User: A loop tryptophan beside a cysteine marks the site of interest on this AI2M/AI1M-like HNH endonuclease domain-containing protein from Bacillota. The binder is an antibody Fv, with heavy (HC) and light (LC) chains each numbered sequentially.

Target: MIHKQKFYLKKPTLGLRLKNNKCEWCGKETNNLKVYQVKKLKDLIDEYAWHVFMKSINRKTLVVCNECFEKINNSNEE

Starting Fv: VH: EVQLVESGGGLVQPGGSLRLSCAASGFTFDFAGMHWVRQSPGKGLEWVARIYVYSGNTRYADSVKGRFTISADTSKNTAYLQMNSLRAEDTAIYYCSRTSFFGFDYLDYWGQGTLVTVSS VL: DIQMTQSPILLSASVGDRVTITCRASQDIGSFLAWYQQRTNGSPRLLIYSTDVLQSGVPSRFSGSRSGTDFTLTISSLQPEDIADYYCQQYYSRLYTFGAGTKVEIK

Backbone model:
């Protein structure tokens, strides 16, 4: 469960991230963004690539396009 | 510059074992997803196994479960595929590849491949 | 498992032609599809991910598109260096699967 601060390149606010018009997961440009949030990063078991990504940016939130949001939610309902 | 170099392929009898290595450089190995993909004339490209290096979490294709083990050594920036109980249908070129750092499991860099031949 | 049905198996075209390769998924996979190029005696090379995003260094004559579960790789003007095998891959599921490949040759 090692947490390393040097994974952070920049720490913008959630509001600033929403204005970026870019999915933090797939990189597609869009103004239709949603916020995915988890309670604890350590509870992610790395069964999915997005678990590894969230740990690498040390954030409990992802600002993502609708498609990525639905993918993550469908994976959680398995 | 991202580089992946496979080694350890060769000729082996059915029921035998081989260990493949994938030496990695040019990226942060600790946060990589490392994959093995094989290619044969009969089956084309077939995903074999993946490890997320940070956690050690693994996943295997059904065709190799129980026989193959993927692992990683962060001190050597190297992923491994231990192949046991080899069968003729395991004959293939084995590629090492990595998951894009941004996290969907498309494979953005591939090694040159190493040939495994399983034959009497 | 999600099956990826790729067509055609063989495609012969002239330099300068517009070329299309199709890949159909057996279920909805969203946009989670990649295209790879493999030249003779070479390794696969990522061309396109997320259906239509070009990997760095890939010429702009390559493009991707989607209609439902049908995915298309297009080469707008075929060049001699584009002679290769092309594969699609879905990464929607954790059991990743590839199409059987399309061989592109110059006639």
């Amino acid at each position: 469960m090692i947490h390393k601060q040097k994974f952070y390149l920049k720490k913008p606010t959630l509001g600033l991230r929403l204005k970026n018009n870019k999915c933090e997961w797939c990189g597609k440009e869009t103004n239709n963004l949603k916020v995915y949030q988890v309670k604890k990063l350590k509870d992610l078991i790395d069964e999915y690539a997005w678990h590894v990504f969230m740990k690498s940016i040390n954030r409990k939130t992802l600002v993502v396009c609708n498609e990525c949001f639905e993918k993550i939610n469908n994976s959680n309902e398995e | 510059e991202v580089q992946l170099v496979e080694s350890g392929g060769g000729l082996v009898q059915p029921g035998g074992s081989l260990r493949l290595s994938c030496a990695a450089s040019g990226f942060t190995f600790d946060f990589a997803g490392m994959h093995w993909v094989r290619q044969s004339p009969g089956k084309g490209l077939e995903w074999v196994a993946r490890i997320y290096v940070y956690s050690g979490n693994t996943r295997y294709a059904d065709s190799v479960k129980g026989r193959f083990t993927i692992s990683a050594d962060t001190s050597k920036n190297t992923a491994y595929l231990q192949m046991n109980s080899l069968r003729a249908e395991d004959t293939a070129i084995y590629y090492c590849s990595r998951t894009s750092f941004f996290g969907f499991d498309y494979l953005d860099y591939w090694g040159q491949g190493t040939l495994v031949t399983v034959s009497s | 498992d999600i099956q990826m049905t790729q067509s055609p198996i063989l495609l012969s075209a002239s330099v300068g032609d517009r070329v299309t390769i199709t890949c159909r998924a057996s279920q909805d996979i969203g946009s989670f599809l990649a295209w790879y190029q493999q030249r003779t005696n070479g390794s696969p090379r990522l061309l396109i991910y997320s259906t239509d995003v070009l990997q760095s260094g890939v010429p702009s004559r390559f493009s991707g598109s989607r209609s439902g579960t049908d995915f298309t790789l297009t080469i707008s003007s075929l060049q001699p260096e584009d002679i290769a095998d092309y594969y699609c891959q879905q990464y929607y599921s954790r059991l990743y699967t590839f199409g059987a490949g399309t061989k592109v040759e110059i006639k």

What is the evidence for how they meet?

Advisor: Every structure and outcome discussed here is a computational prediction, with nothing measured. The starting Fv has no reliably placed binding pose. It is the first incumbent, the best design so far, against which a step is judged.

User: What does HC Tyr54Val/Ser55Asp do?

Advisor: It ranks lower. In CDR-H2, an aromatic ring becomes a small branched group and a hydroxyl gives way to an acid. Neither version docks convincingly, so contacts cannot explain the drop.

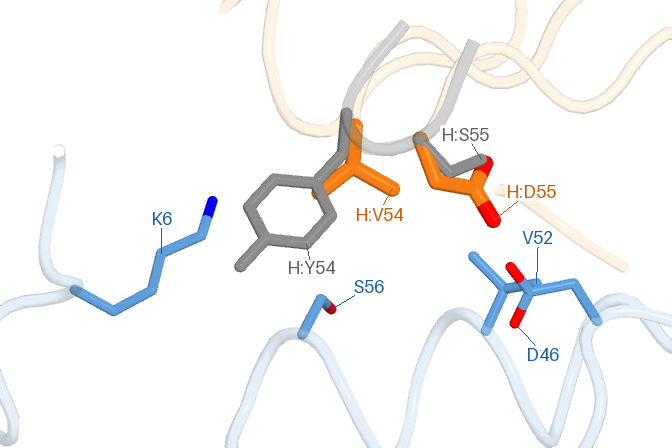
HC Tyr54Val/Ser55Asp, with the old binder laid onto the new pose, shows old side chains in gray, new ones in orange, and target Lys6, Asp46, Val52 and Ser56 in blue. Here and below, any dashes link polar atoms that lie close in one sampled model; a bond that most other predictions lack is treated as absent in the text.

User: And LC Ser31Ala/Tyr91Asn?

Advisor: This pair is expected to hurt. It removes a hydroxyl from CDR-L1 and a ring from CDR-L3, but the pose remains too uncertain to show why that matters.

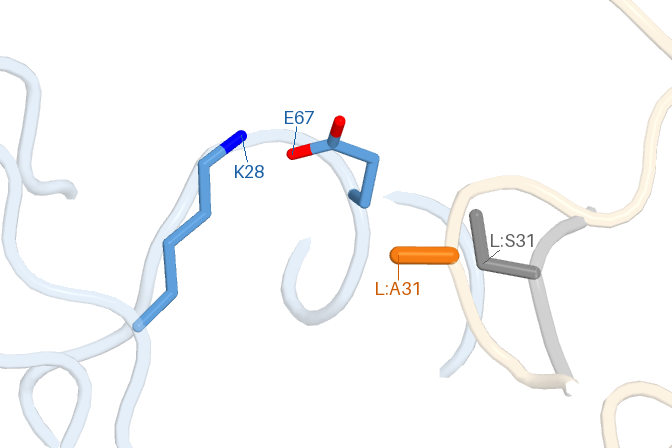
LC Ser31Ala is shown with target Lys28 and Glu67.

User: How about HC Tyr52Phe/Gly103Tyr?

Advisor: It is predicted to be harmful. CDR-H2 loses a hydroxyl, while a flexible CDR-H3 glycine becomes bulky. There are no dependable contacts to interpret.

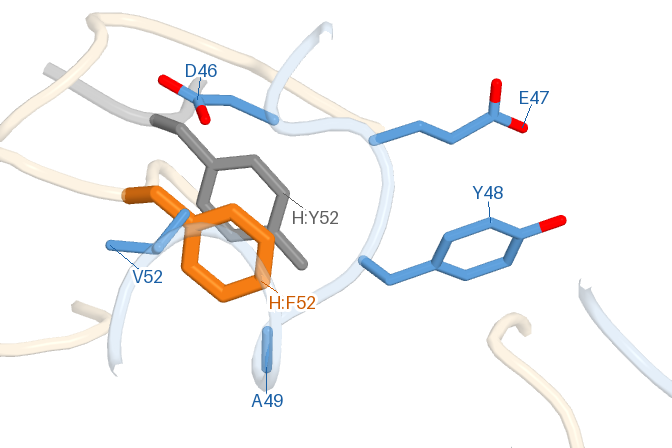
HC Tyr52Phe appears with target Asp46, Glu47, Tyr48, Ala49 and Val52.

User: What of HC Arg50Ser with LC Gly30Asp?

Advisor: The design ranks lower. Both changes make the binding loops more negative, one in CDR-H2 and one in CDR-L1. That might suit the site's acidic residues poorly, though no settled pose supports the idea.

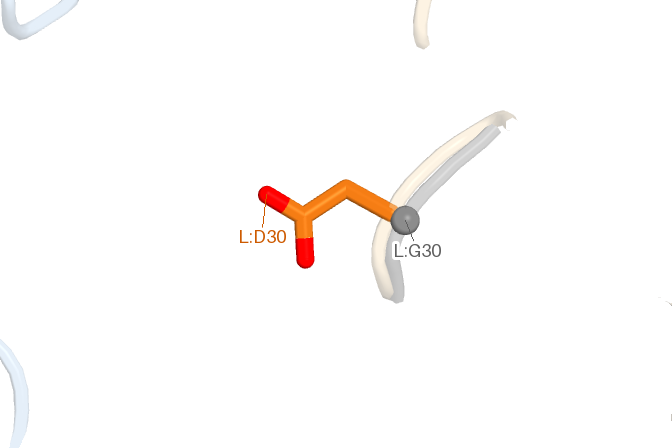
LC Gly30Asp is shown with no target residue close enough to draw.

User: And HC Ser55His with LC Asp52Tyr?

Advisor: These are expected to hurt, so the start remains the incumbent. Rings enter CDR-H2 and CDR-L2, but the docking stays unresolved, and so does the cause.

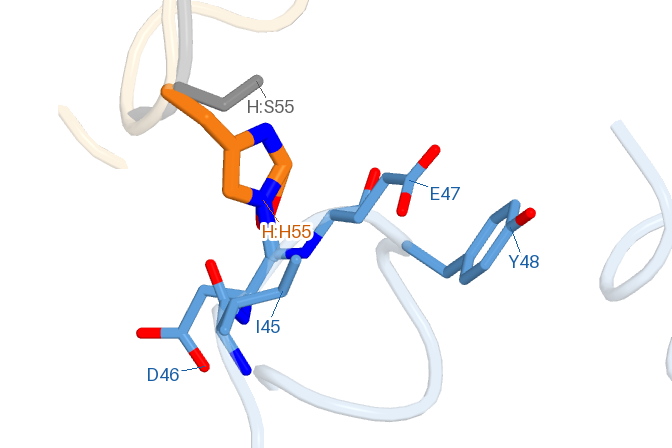
HC Ser55His is drawn with target Ile45, Asp46, Glu47 and Tyr48.

User: What happens with HC Tyr54Gln/Phe101Ile?

Advisor: The modelled interface improves, and both changes carry forward in a new incumbent. A defined pose emerges, with HC Gln54 grazing target Lys55 and HC Ile101, in CDR-H3, just reaching target Phe53. Such light contacts explain little. Trimming two aromatic side chains may let the loops settle against the target helix, but neither change can be credited alone.

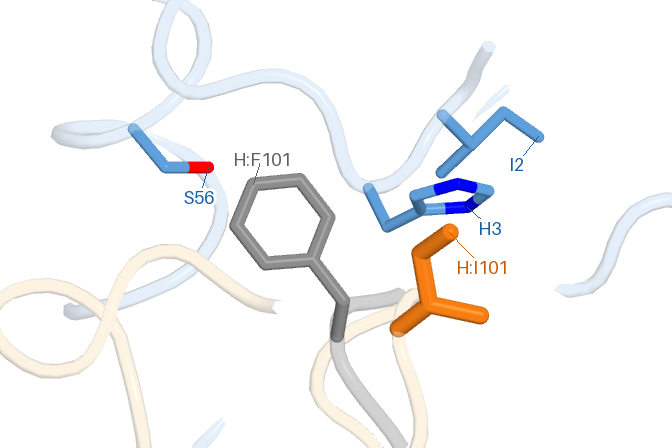
HC Phe101Ile is shown with target Ile2, His3 and Ser56.

User: How does HC Thr28Val with LC Tyr92Met fare?

Advisor: It ranks lower than the incumbent. HC Thr28, in CDR-H1, only brushes target His3, while LC Tyr92, in CDR-L3, hydrogen-bonds through its backbone to target Lys71. After the changes, the pose is uncertain. Methionine keeps those backbone atoms, so if it is responsible, the lost ring may be what positions them.

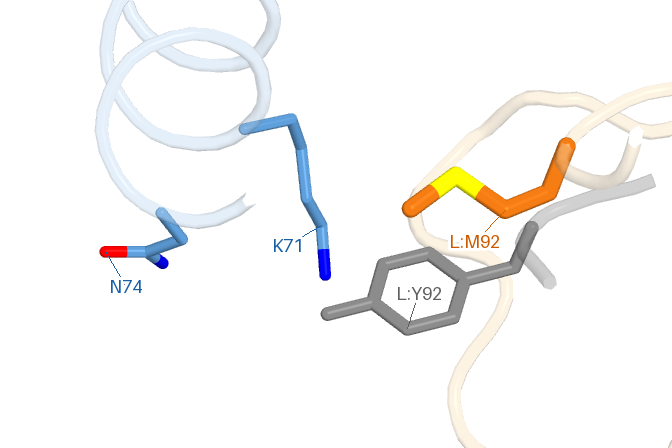
LC Tyr92Met appears with target Lys71 and Asn74.

User: And HC Ile101Leu/Phe102Tyr?

Advisor: This is predicted to be harmless, ranking about level, and the incumbent stays. HC Leu101 lightly touches target Leu9 as well as Phe53. The backbone hydrogen bond from HC Phe102 to target Trp25 goes, and the tyrosine merely skims target Glu24 and Phe53. As the pose shifts, HC Phe104 gains packing against target Glu24 and Gly27, and LC Phe32 against target Trp25. The gains and losses may cancel.

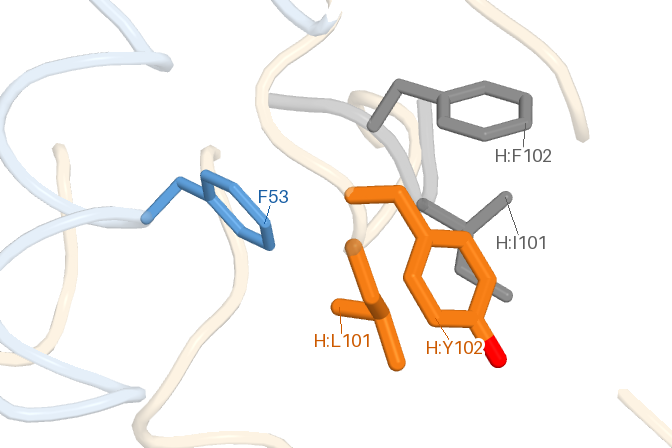
HC Ile101Leu/Phe102Tyr is drawn with target Phe53.

User: What about HC Phe104Pro with LC Arg94Gly?

Advisor: The modelled interface deteriorates sharply. In the incumbent, HC Phe104 of CDR-H3 nestles against target Trp25, Cys26, Cys68 and Lys71. LC Arg94 of CDR-L3 lies against target Glu47 and Tyr48, hydrogen-bonds to the Glu47 backbone, and forms salt bridges with Glu47 and Glu78. The variant has no reliable pose, plausibly because it gives up both a broad hydrophobic contact and a charged anchor.

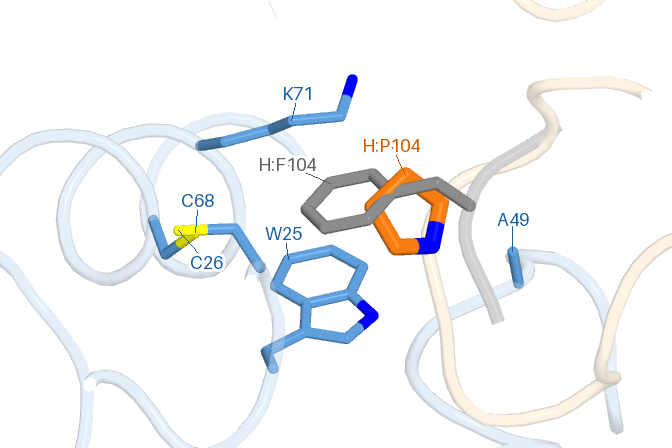
HC Phe104Pro is shown with target Trp25, Cys26, Ala49, Cys68 and Lys71.

User: What does LC Ser31Ala/Tyr92Leu do?

Advisor: It is expected to hurt badly, and the docking becomes uncertain. LC Ser31 hydrogen-bonds to target Glu67 through both backbone and side chain, and alanine has no hydroxyl to offer that carboxylate. Replacing LC Tyr92 may also disturb its backbone bond to target Lys71. This step cannot separate the two effects.

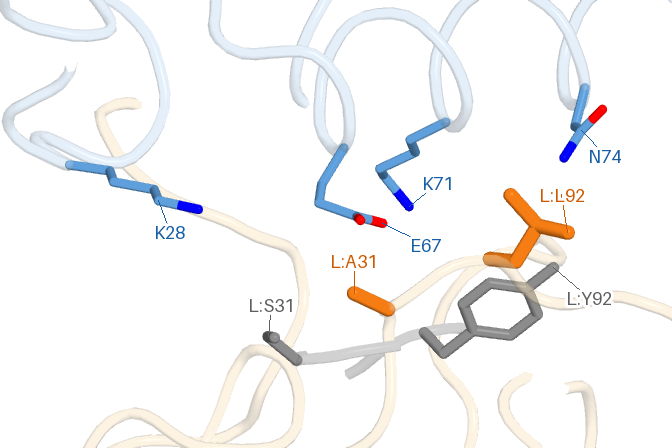
LC Ser31Ala/Tyr92Leu appears with target Lys28, Glu67, Lys71 and Asn74.

User: And LC Gly30Phe/Ser31Leu?

Advisor: That ranks far lower. LC Gly30 only grazes target Glu67, the hydrogen-bonding partner of LC Ser31. With two large nonpolar side chains there, no dependable pose remains. The missing hydroxyl is one plausible cause, and crowding is another.

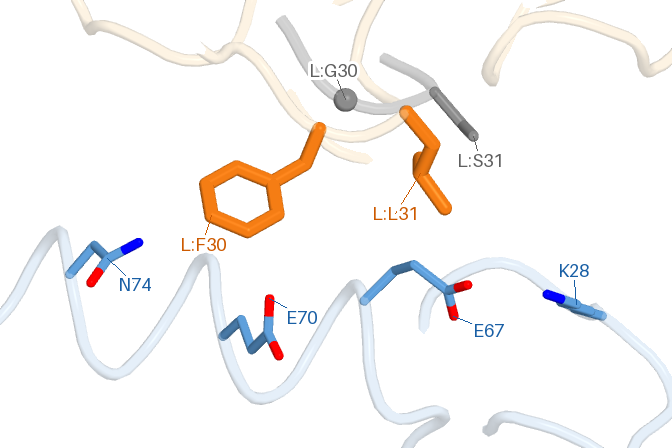
LC Gly30Phe/Ser31Leu is drawn with target Lys28, Glu67, Glu70 and Asn74.

User: How about HC Arg59Tyr with LC Arg94His?

Advisor: The pair is predicted to be very harmful. HC Arg59, in CDR-H2, and LC Arg94 both form salt bridges with target Glu47. Tyrosine is neutral and histidine mostly so, and the variant cannot be placed with confidence. This suggests that the acidic target loop needs a positive partner.

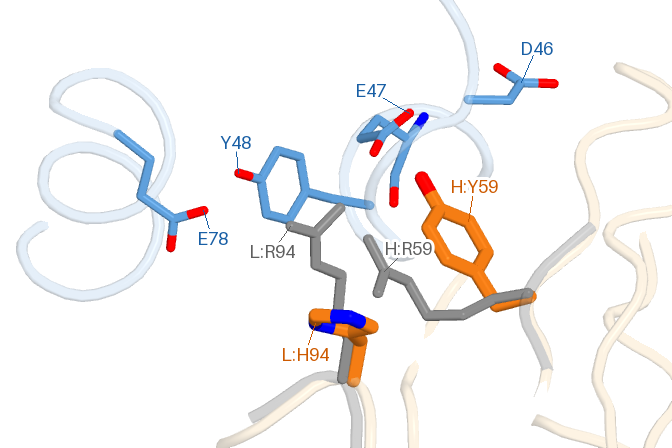
HC Arg59Tyr and LC Arg94His are shown with target Asp46, Glu47, Tyr48 and Glu78.

User: What of HC Phe31Glu with LC Ser50Asn?

Advisor: It ranks much lower, with no settled pose. In the incumbent, HC Phe31 of CDR-H1 rests against target Ser56, while LC Ser50 of CDR-L2 skims target Cys26 and Lys28. Trading a packed ring for a charge may be costly, but these modest contacts do not fully explain so large a fall.

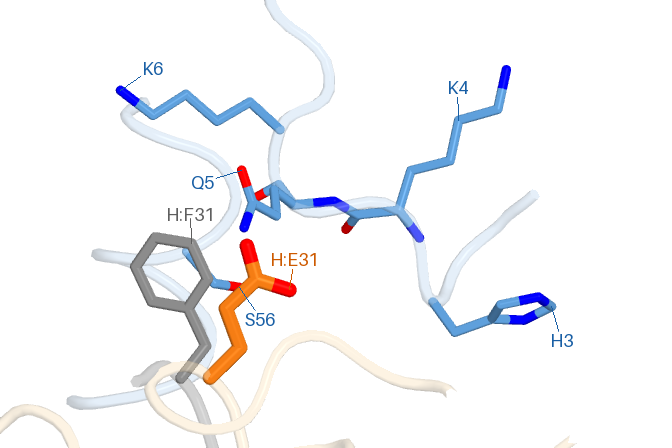
HC Phe31Glu appears with target His3, Lys4, Gln5, Lys6 and Ser56.

User: And HC Tyr52Phe with LC Phe32Leu?

Advisor: Here the modelled interface deteriorates greatly, leaving the pose undefined. HC Tyr52 lies across target Asp46, Tyr48, Ala49 and Val52 and hydrogen-bonds to the Ala49 backbone, which a phenylalanine ring cannot do. LC Phe32, in CDR-L1, presses against target Glu67 and Lys71, whose long side chains may fit a flat ring better than leucine. Either loss could be responsible.

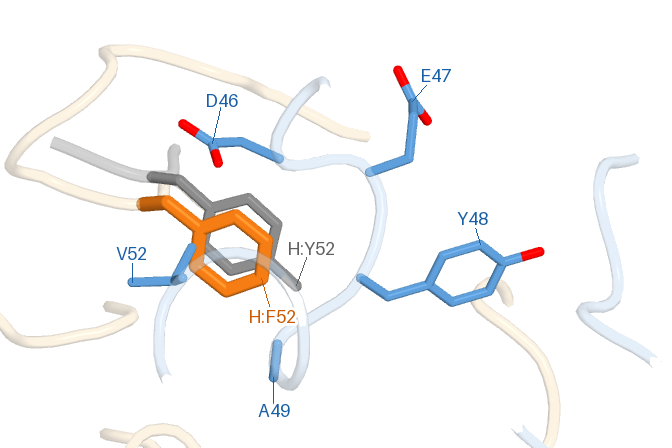
HC Tyr52Phe is drawn with target Asp46, Glu47, Tyr48, Ala49 and Val52.

User: What happens with HC Asp105Glu and LC Gly30Leu?

Advisor: They are predicted to be helpful together, and both join the incumbent. In CDR-H3, HC Asp105 hardly reaches target Ala49. Glutamate, one methylene longer, packs against target Trp25 and Ala49 and forms a salt bridge with Lys71. LC Leu30 lies against target Glu67 and Glu70, where glycine only brushes Glu67.

The pose shifts, adding a hydrogen bond from the LC Tyr91 backbone to target Lys71 and ending the packing of HC Tyr52 against target Asp46. Extra reach probably underlies the gain, though each change's share is unknown.

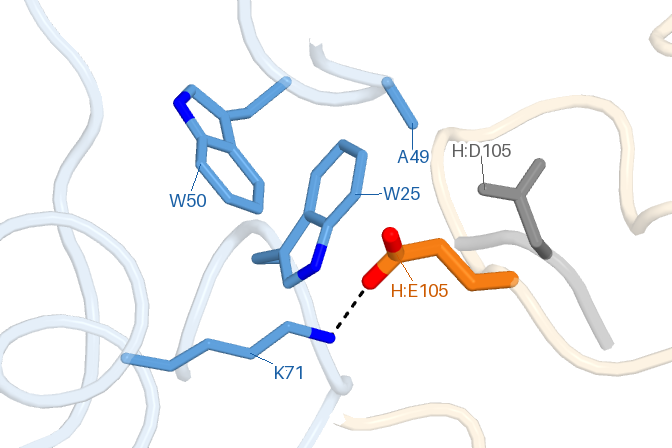
HC Asp105Glu is shown with target Trp25, Ala49, Trp50 and Lys71.

User: How does HC Glu105Phe with LC Tyr92Gln fare?

Advisor: It is expected to hurt severely, and the variant lacks a trustworthy pose. Phenylalanine cannot keep the salt bridge between HC Glu105 and target Lys71. LC Tyr92, which now packs against that lysine and hydrogen-bonds to target Asn74, loses its ring. Stripping the lysine of both partners is a likely explanation.

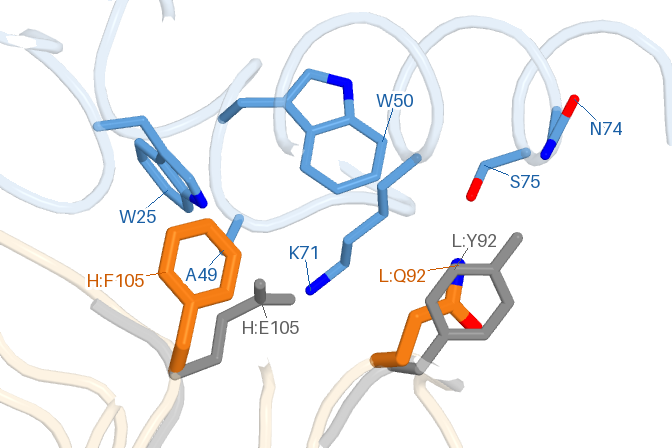
HC Glu105Phe and LC Tyr92Gln appear with target Trp25, Ala49, Trp50, Lys71, Asn74 and Ser75.

User: And HC Gln54Leu with LC Leu95Asp?

Advisor: This ranks higher and becomes the incumbent. HC Gln54 has no consistent target contact by now, whereas leucine packs against target Val52, a natural hydrophobic match. LC position 95, in CDR-L3, makes no steady contact before or after. The contacts point to HC Leu54, but an indirect effect of the aspartate cannot be excluded.

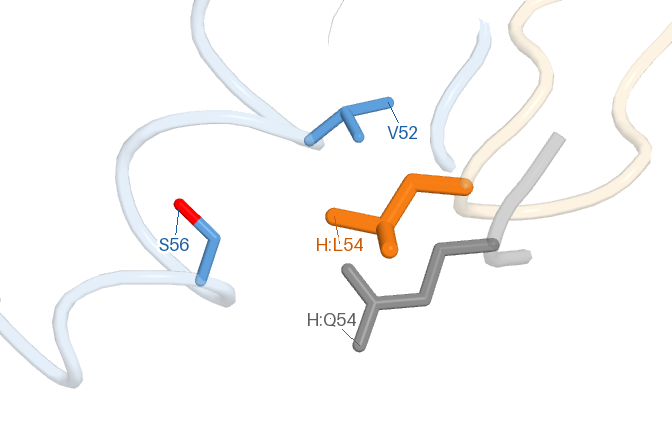
HC Gln54Leu is drawn with target Val52 and Ser56.

User: Which design is best overall?

Advisor: The best is this incumbent: VH: EVQLVESGGGLVQPGGSLRLSCAASGFTFDFAGMHWVRQSPGKGLEWVARIYVLSGNTRYADSVKGRFTISADTSKNTAYLQMNSLRAEDTAIYYCSRTSIFGFEYLDYWGQGTLVTVSS VL: DIQMTQSPILLSASVGDRVTITCRASQDILSFLAWYQQRTNGSPRLLIYSTDVLQSGVPSRFSGSRSGTDFTLTISSLQPEDIADYYCQQYYSRDYTFGAGTKVEIK

It carries HC Tyr54Leu/Phe101Ile/Asp105Glu and LC Gly30Leu/Leu95Asp. It ranks far higher than the start, although confidence in its predicted interface is only moderate.

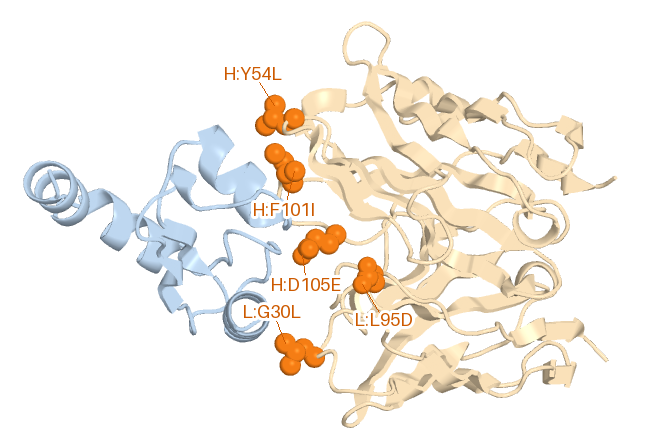
The whole final complex shows the target in pale blue and the binder in pale orange, with side chains that differ from the start as orange spheres.

User: What does this target want from a binder?

Advisor: The predictions favor surrounding target Lys71. HC Glu105 supplies a long acid that also packs against and hydrogen-bonds to target Trp25, LC Phe32 and Tyr92 supply rings, and LC Tyr91 offers its backbone.

At the target's acids, they favor positive charges and hydrogen-bond donors: HC Arg59 and LC Arg94 for Glu47, and LC Ser31 and framework LC Arg66 for Glu67, with LC Leu30 packed alongside. LC Asp28 sits near target Glu70, a possible repulsion that remains untested.

Along target Val52 and Phe53, they favor hydrophobic packing from HC Leu54, Ile101 and Phe102, with HC Tyr52 bonding to the target Ala49 backbone.

They disfavor removing the arginines at target Glu47, the acid at HC 105, the hydroxyls of HC Tyr52 and LC Ser31, or the rings of LC Phe32 and Tyr92. HC Phe31 and Phe104 also look safer kept, although neither is among the final design's main contacts. Because every step pairs two changes, these preferences for single positions remain inferences.